Biochemist: The target is a transcobalamin-like C-terminal domain-containing protein from Enterococcus.

Target sequence: MKKIYWFSLVGCILLLMSGCTTVGSSKEENQQSKTEQTQQKQQTTTIIIQEDGKQLSSKTVSFKTGDNLLTVLKENFAIEEEQGFITSIDGHKQDKQKQKYWTFTIDGKSATKGAKEIVLKKNQQIVFDLAKI

Starting binder: SEEEELRRFIKRMLEIAAEAKSLTQAEFINLRRVLKNDPREFKRFVERNFSGEKITADELAELFRRFMEERARRQQ

A model of the two together, with the target as the first chain:
């Protein structure tokens, strides 16, 4: 929207009541609706959860500049972890006997750092997979 | 034989890694991948850089971090 300006725009119009020409100069019309100003305040990225390559869920999550992946994961999924080592996502637990562990990729590339050390960027595709390794 | 020694090395590294609480998740996963895909390279690295008889979990974590740093420098 438009959402962000609706009530401040109304206020501005009221002051131009003079009817003549002054008030008509204010044109917050359609353009304010595209004021992705609210959308520009939020950054988003996509997180997909899989087991053995089968998608379990997918969420587009919001974050702020500087947020790390583990923090945002905990805000959007049911995470169990031990000092940054993720052991369960949404009840899907690692299994040492079957050698199944959580791993993740960012834009198709395997992570080289833990989720706690990854600073999020917008428009990424982050895929967690519980699989044998 | 060299192949049998390599298999024993891989098995031992995986056993130690399972108890290494100081490894991060990414390091643990990457160590398992290195042992699957490039075990001889890591074995040679360990032989060059460790002189003791038994590698502890903390020593393995440190050796692996150094290995990955060395590989990264060679690949840039």
């Amino acid at each position: 929207m438009k959402k962000i300006y609706w009530f401040s725009l109304v206020g501005c119009i009221l002051l131009l009541m003079s009817g003549c020409t002054t008030v008509g100069s204010s044109k917050e019309e359609n353009q304010q609706s595209k004021t992705e100003q609210t959308q520009q305040k939020q950054q988003t990225t996509t997180i997909i959860i899989q087991e053995d390559g089968k998608q379990l869920s997918s969420k587009t999550v919001s974050f702020k500049t500087g947020d790390n992946l583990l923090t945002v994961l905990k805000e959007n999924f049911a995470i169990e972890e031990e000092q940054g080592f993720i052991t369960s996502i949404d009840g899907h637990k690692q299994d040492k006997q079957k050698q199944k562990y959580w791993t993740f990729t960012i834009d198709g590339k395997s992570a080289t750092k833990g989720a706690k050390e990854i600073v999020l960027k917008k428009n990424q595709q982050i895929v967690f997979d519980l699989a044998k390794i | 034989s060299e192949e049998e020694e390599l298999r024993r090395f891989i098995k031992r590294m995986l056993e130690i890694a399972a108890e290494a609480k100081s490894l991060t998740q990414a390091e643990f996963i990457n160590l398992r991948r290195v042992l699957k895909n490039d075990p001889r390279e890591f074995k040679r690295f360990v032989e060059r850089n460790f002189s003791g008889e038994k590698i502890t979990a903390d020593e393995l974590a440190e050796l692996f971090r150094r290995f990955m740093e060395e590989r990264a420098r060679r690949q840039q």

Structural biologist: All structures and binding effects discussed here are computed predictions, not measurements.

Biochemist: What happens with D38N in the binder?

Structural biologist: Asp38 lies in a loop and has no lasting contact with the target. The change is predicted to be harmless but brings no gain, so the starting design stays. Asn38 finds no steady partner either, which probably explains why removing the charge matters so little.

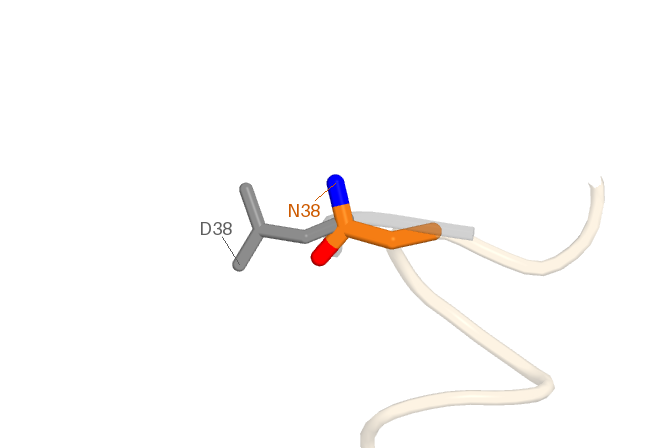
D38N, with the old side chain gray and the new one orange; target residues, otherwise blue, are too distant to appear. Throughout, dashed lines are the polar contacts of just the one model drawn; the description keeps to bonds found in a majority of the models.

Biochemist: What about Q25L?

Structural biologist: Gln25, in the binder's second helix, rests against target Phe85 and Ile86 and hydrogen-bonds to the backbone of target Ile86 and Trp102. Leucine is predicted to be very harmful, and the variant has no reliable placement on the target. Leucine offers a hydrophobic surface, but its side chain cannot make those hydrogen bonds, a likely cause.

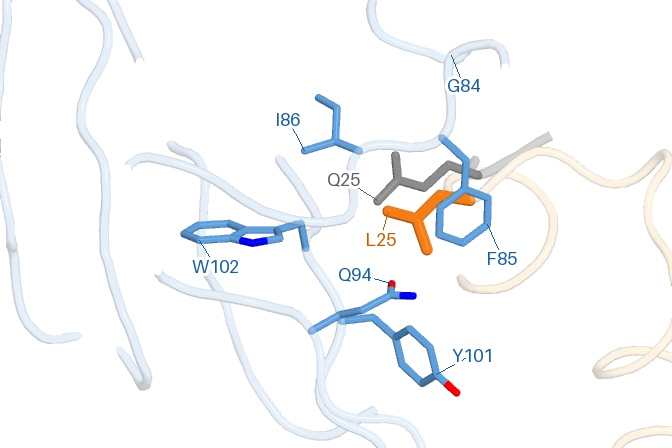
Q25L laid onto the earlier pose, near target Phe85, Ile86 and Trp102.

Biochemist: And Q25E, which keeps the shape of glutamine?

Structural biologist: It replaces the amide that bonds to the target backbone with a carboxylate. By the score this variant is far inferior, and its binding mode is uncertain. An amide both donates and accepts hydrogen bonds, whereas a charged carboxylate only accepts, so shape alone seems insufficient.

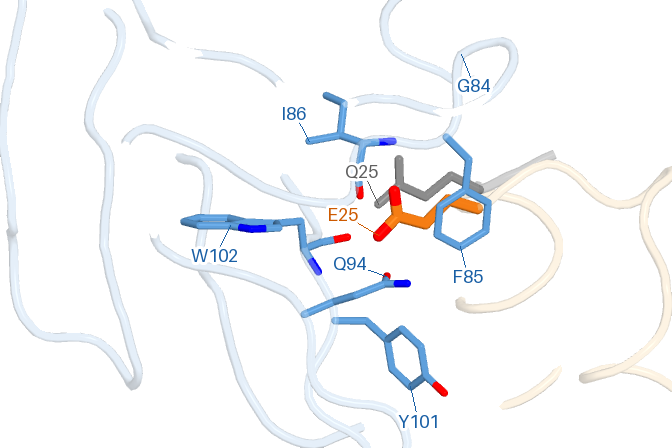
Q25E superimposed on the earlier pose, with target Phe85, Ile86 and Trp102.

Biochemist: How does Q25I fare?

Structural biologist: Isoleucine takes glutamine's place against target Phe85 and Ile86, and is predicted to destabilize the complex severely. No dependable arrangement emerges. Like leucine, it has no polar tip, and branching near the backbone may add to a poor fit.

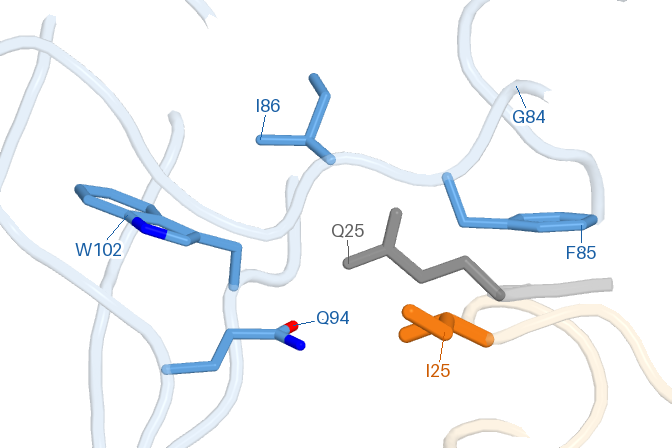
Q25I beside target Phe85, Ile86 and Trp102.

Biochemist: Further along that helix, what does R32Q do?

Structural biologist: Binder Arg32 hydrogen-bonds to target Gln99 and to the backbone of target Ile133, while also lying against that isoleucine. The change is predicted to be very harmful, leaving the binder's position unresolved. Glutamine is shorter and neutral, so I infer that the site favors arginine's reach and its charged group of hydrogen-bond donors.

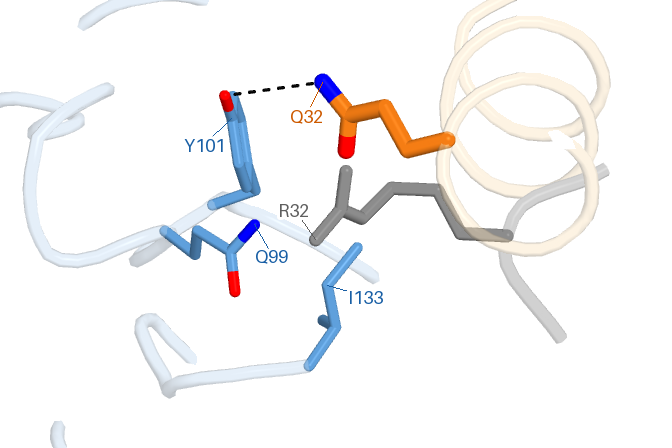
R32Q with target Gln99, Tyr101 and Ile133.

Biochemist: What about I29D?

Structural biologist: Ile29, also in the binder's second helix, nestles against target Tyr101, Thr103 and Ile133. Aspartate is far inferior by the score, with no trustworthy model of the complex. Burying a charge against this largely nonpolar patch would strip away its water with little compensation, which may be the problem.

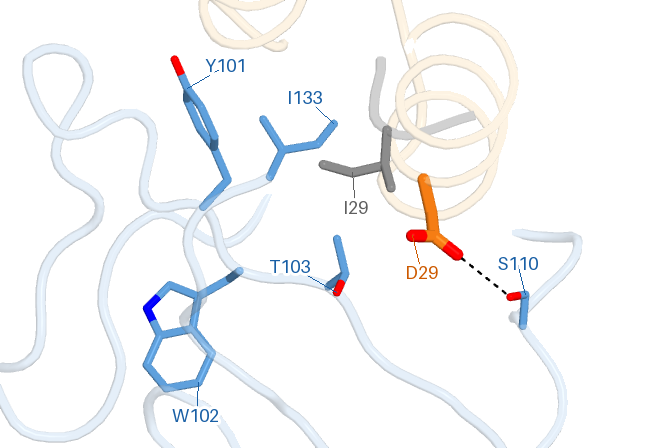
I29D among target Tyr101, Thr103 and Ile133.

Biochemist: Back at binder position 25, how does Q25M compare?

Structural biologist: Flexible methionine replaces the glutamine that reaches the backbone of target Ile86 and Trp102. It is predicted to destabilize the complex greatly, and the binder cannot be placed with confidence. Flexibility apparently does not make up for the missing amide.

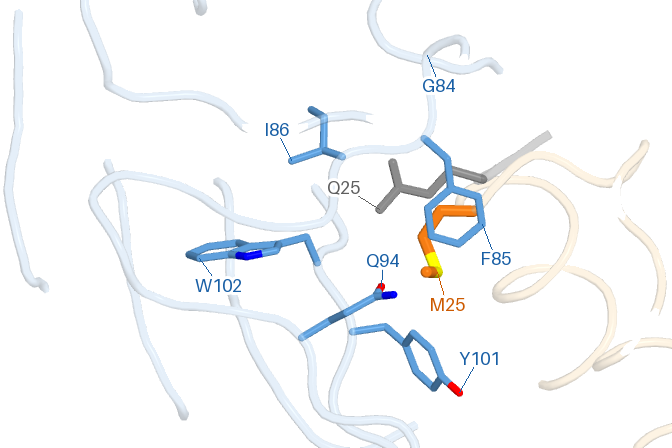
Q25M overlaid on the earlier pose, near target Phe85, Ile86 and Trp102.

Biochemist: And I29R?

Structural biologist: This puts a positive charge where isoleucine meets target Tyr101, Thr103 and Ile133. It is predicted to be very harmful, so the starting design remains the best design so far. No clear binding mode appears. Since both charges fare badly, the patch probably prefers a compact hydrophobic side chain.

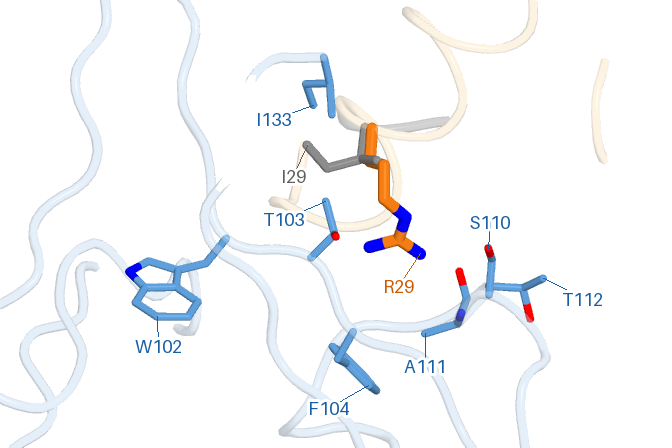
I29R laid onto the earlier pose, with target Thr103, Ser110 and Ile133.

Biochemist: What does A18D do?

Structural biologist: Ala18 sits in the binder's first helix without a steady target partner. This variant is superior by the score and becomes the best design so far. Asp18 just grazes target Lys96 and Tyr101. Attraction to the positive lysine is a plausible reason, though such faint contact cannot establish it.

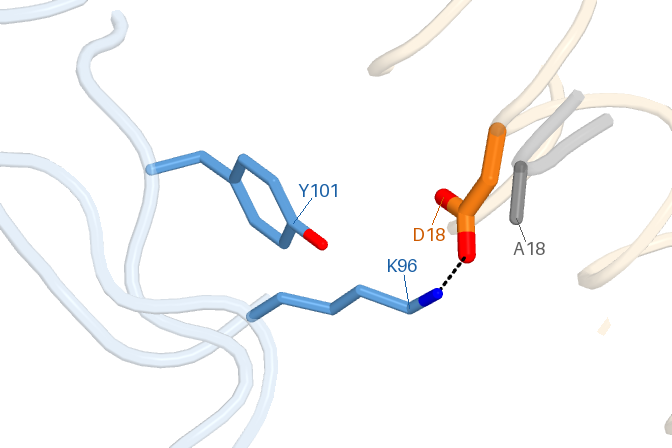
A18D near target Lys96 and Tyr101.

Biochemist: With Asp18 carried forward, what about F28M?

Structural biologist: Phe28, on the binder's second helix, lies against the rings of target Phe85 and Tyr101. Methionine is predicted to destabilize the complex badly, and gives no reliable docking geometry. It is still hydrophobic, which suggests that the broad, rigid ring is what suits these aromatic neighbors.

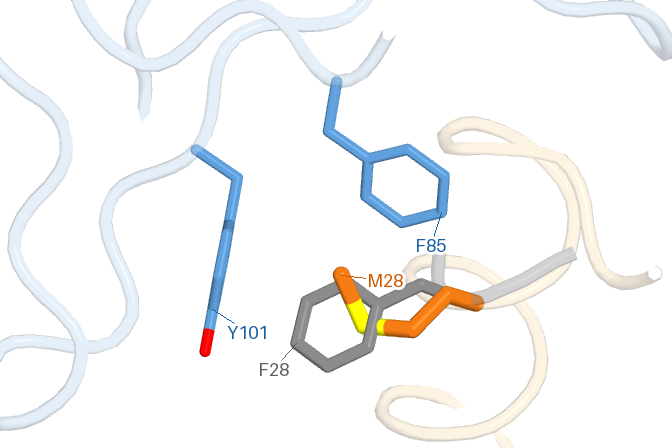
F28M beside target Phe85 and Tyr101.

Biochemist: How does Q25D turn out?

Structural biologist: Again, glutamine's bonds to the backbone of target Ile86 and Trp102 are at stake. The variant is far inferior by the score, and its placement is uncertain. Aspartate is shorter and lacks a side-chain donor. Every replacement here removes the amide, the simplest explanation for their shared outcome.

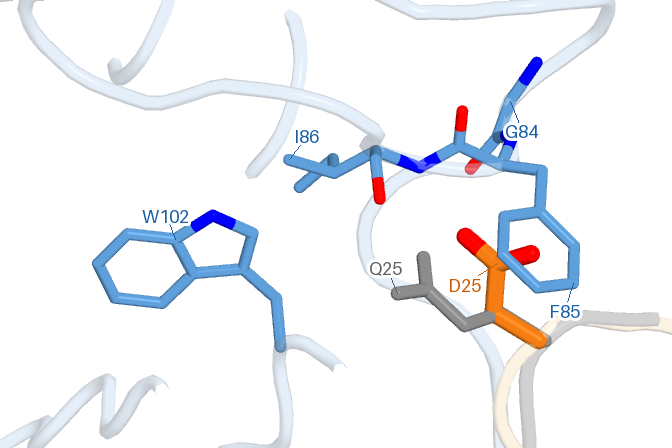
Q25D superimposed on the earlier pose, beside target Phe85, Ile86 and Trp102.

Biochemist: What about reversing a charge with R33E?

Structural biologist: Arg33, in the binder's second helix, only brushes target Thr103, Ser110 and Ile133. The change is predicted to be harmful and is not kept. Glu33 has no persistent target contact. Perhaps the shorter, acidic side chain cannot supply even those light contacts, though they explain the result only partly.

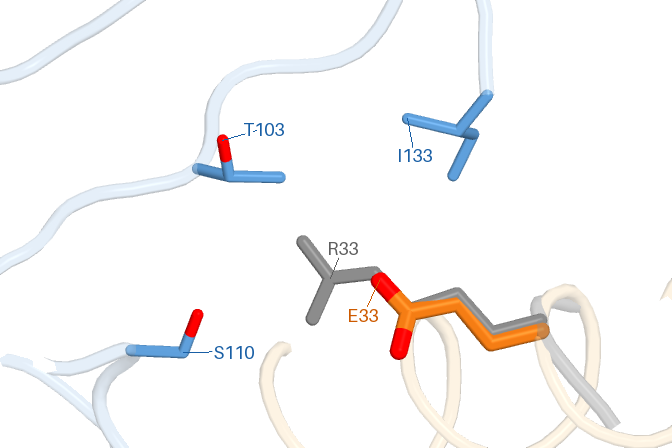
R33E with target Thr103, Ser110 and Ile133.

Biochemist: And T24N?

Structural biologist: Thr24, in the binder loop just before the second helix, makes glancing contact with target Phe85. Asparagine is predicted to stabilize the complex and joins Asp18 in the best design so far. Asn24 lightly touches target Phe85, Lys113 and Gly114, while binder Arg33 gains a hydrogen bond to target Ser110. The benefit may come from a small adjustment in how the helix sits.

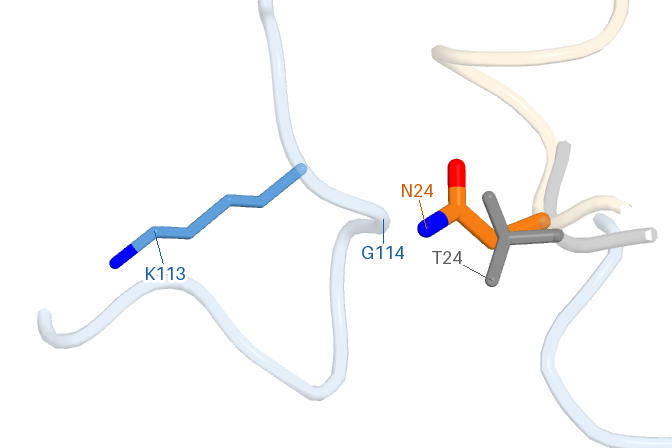
T24N near target Lys113 and Gly114.

Biochemist: What does R33P do to that design?

Structural biologist: It removes the arginine now bonded to target Ser110. By the score, the variant is far inferior. Pro33 has no steady target partner. Binder Ala26 loses contact with target Ala111, and binder Ile29 and Arg32 lose target Tyr101, although binder Phe28 gains target Ile133. Proline lacks the backbone NH used in helical hydrogen bonding, so a distorted helix could explain these scattered effects.

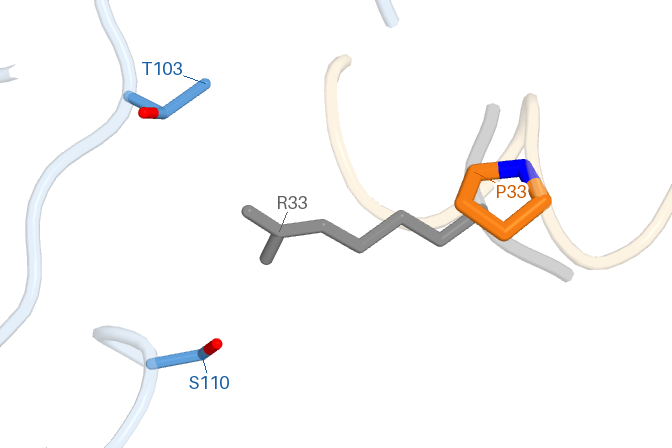
R33P beside target Thr103 and Ser110.

Biochemist: How about A26G?

Structural biologist: Ala26, near the start of the binder's second helix, sits against target Ala111, Thr112 and Lys113. Glycine is predicted to be helpful and is carried forward with Asp18 and Asn24. Its backbone hydrogen-bonds to the backbone of target Lys113, and binder Asn24 now settles against target Lys113 and Gly114. Glycine usually costs helix stability, but losing the methyl group probably lets the two backbones approach more closely.

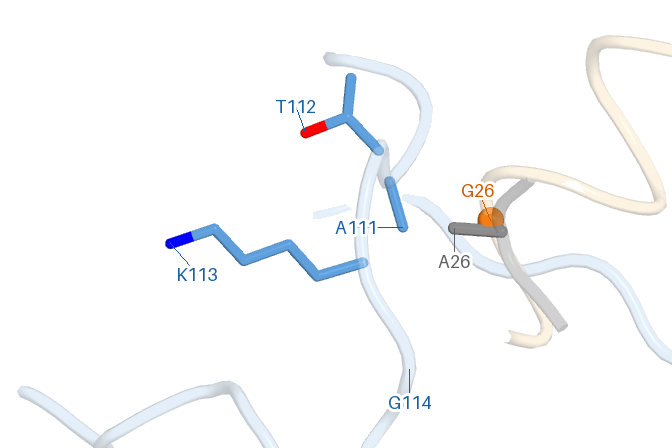
A26G with target Ala111, Thr112, Lys113 and Gly114.

Biochemist: What happens with R32P?

Structural biologist: In the best design so far, Arg32 lies against target Tyr101 and Ile133 and bonds to target Gln99 and the Ile133 backbone. Proline is predicted to be very harmful. It still contacts Tyr101 and Ile133, but both hydrogen bonds vanish and the binder shifts.

Binder Leu14 now meets target Tyr101, binder Asp18 forms a salt bridge with target Lys96, and binder Asn30 bonds to the backbone of target Phe104. However, binder Asn24 loses its close fit with target Lys113 and Gly114, and binder Gln25 loses its bond to target Ile86. The new contacts apparently cannot offset these losses and the likely strain on the helix.

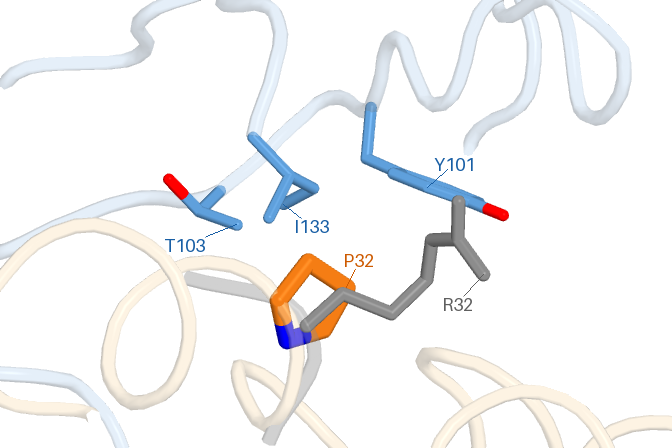
R32P with the old binder laid onto the new pose, near target Tyr101, Thr103 and Ile133.

Biochemist: And R32G?

Structural biologist: This deletes the side chain spanning target Gln99, Tyr101 and Ile133. It is predicted to destabilize the complex greatly. Gly32 scarcely reaches Ile133, though binder Asp18 gains a salt bridge to target Lys96 and binder Lys21 contacts target Phe85. Taken with glutamine and proline, this points to arginine's long reach and hydrogen bonds as the important features.

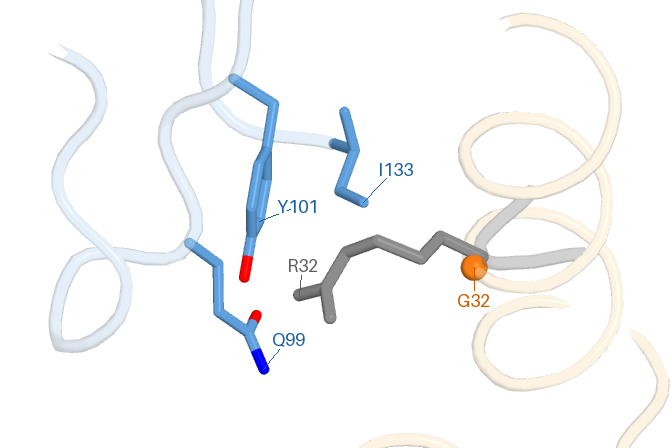
R32G with target Gln99, Tyr101 and Ile133.

Biochemist: What about R33Y?

Structural biologist: Binder Arg33 hydrogen-bonds to target Ser110. The tyrosine variant is about level by the score, so arginine stays. Tyr33 leans on target Ile133, while binder Asn30 picks up a hydrogen bond to Ser110. These contacts may compensate for the one lost.

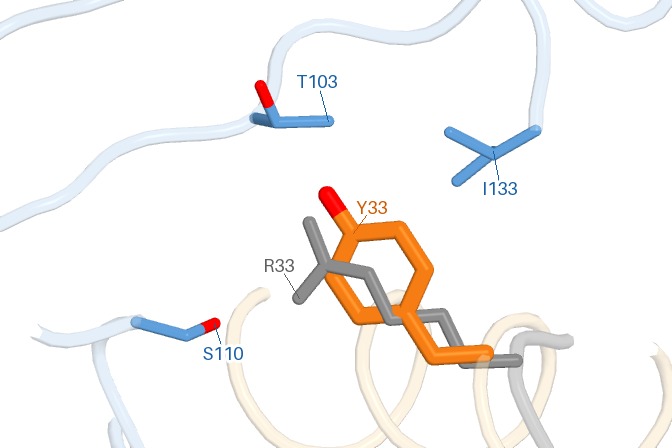
R33Y near target Thr103, Ser110 and Ile133.

Biochemist: Which design comes out best overall?

Structural biologist: The one carrying A18D+T24N+A26G. It is far superior to the starting design by the score, and its interface is predicted with confidence.

Final binder: SEEEELRRFIKRMLEIADEAKSLNQGEFINLRRVLKNDPREFKRFVERNFSGEKITADELAELFRRFMEERARRQQ

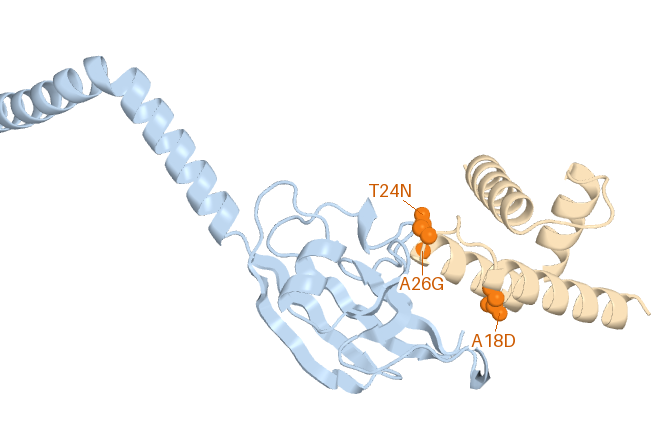
The final complex, with the target pale blue, the binder pale orange and the side chains that differ from the start as orange spheres.

Biochemist: So what does this target want from a binder?

Structural biologist: The predictions favor an interface carried by the binder's second helix. Gln25 supplies an amide for the backbone of target Ile86 and Trp102. Binder Phe28 sets an aromatic ring against target Phe85 and Tyr101, and binder Ile29 provides a compact hydrophobic group for target Thr103 and Ile133. Binder Arg32 reaches target Gln99 and the Ile133 backbone with hydrogen-bond donors.

Around that core, they favor asparagine at binder position 24 and glycine at 26, close to the target's Lys113 loop, and aspartate at 18, near target Lys96. Binder position 33 accommodates arginine or tyrosine.

They argue against hydrophobic or acidic replacements for binder Gln25, methionine at 28, either charge at 29, shorter side chains at 32, glutamate at 33, and proline at 32 or 33. In these models, contacts gained elsewhere do not make up for losing the core hydrogen bonds.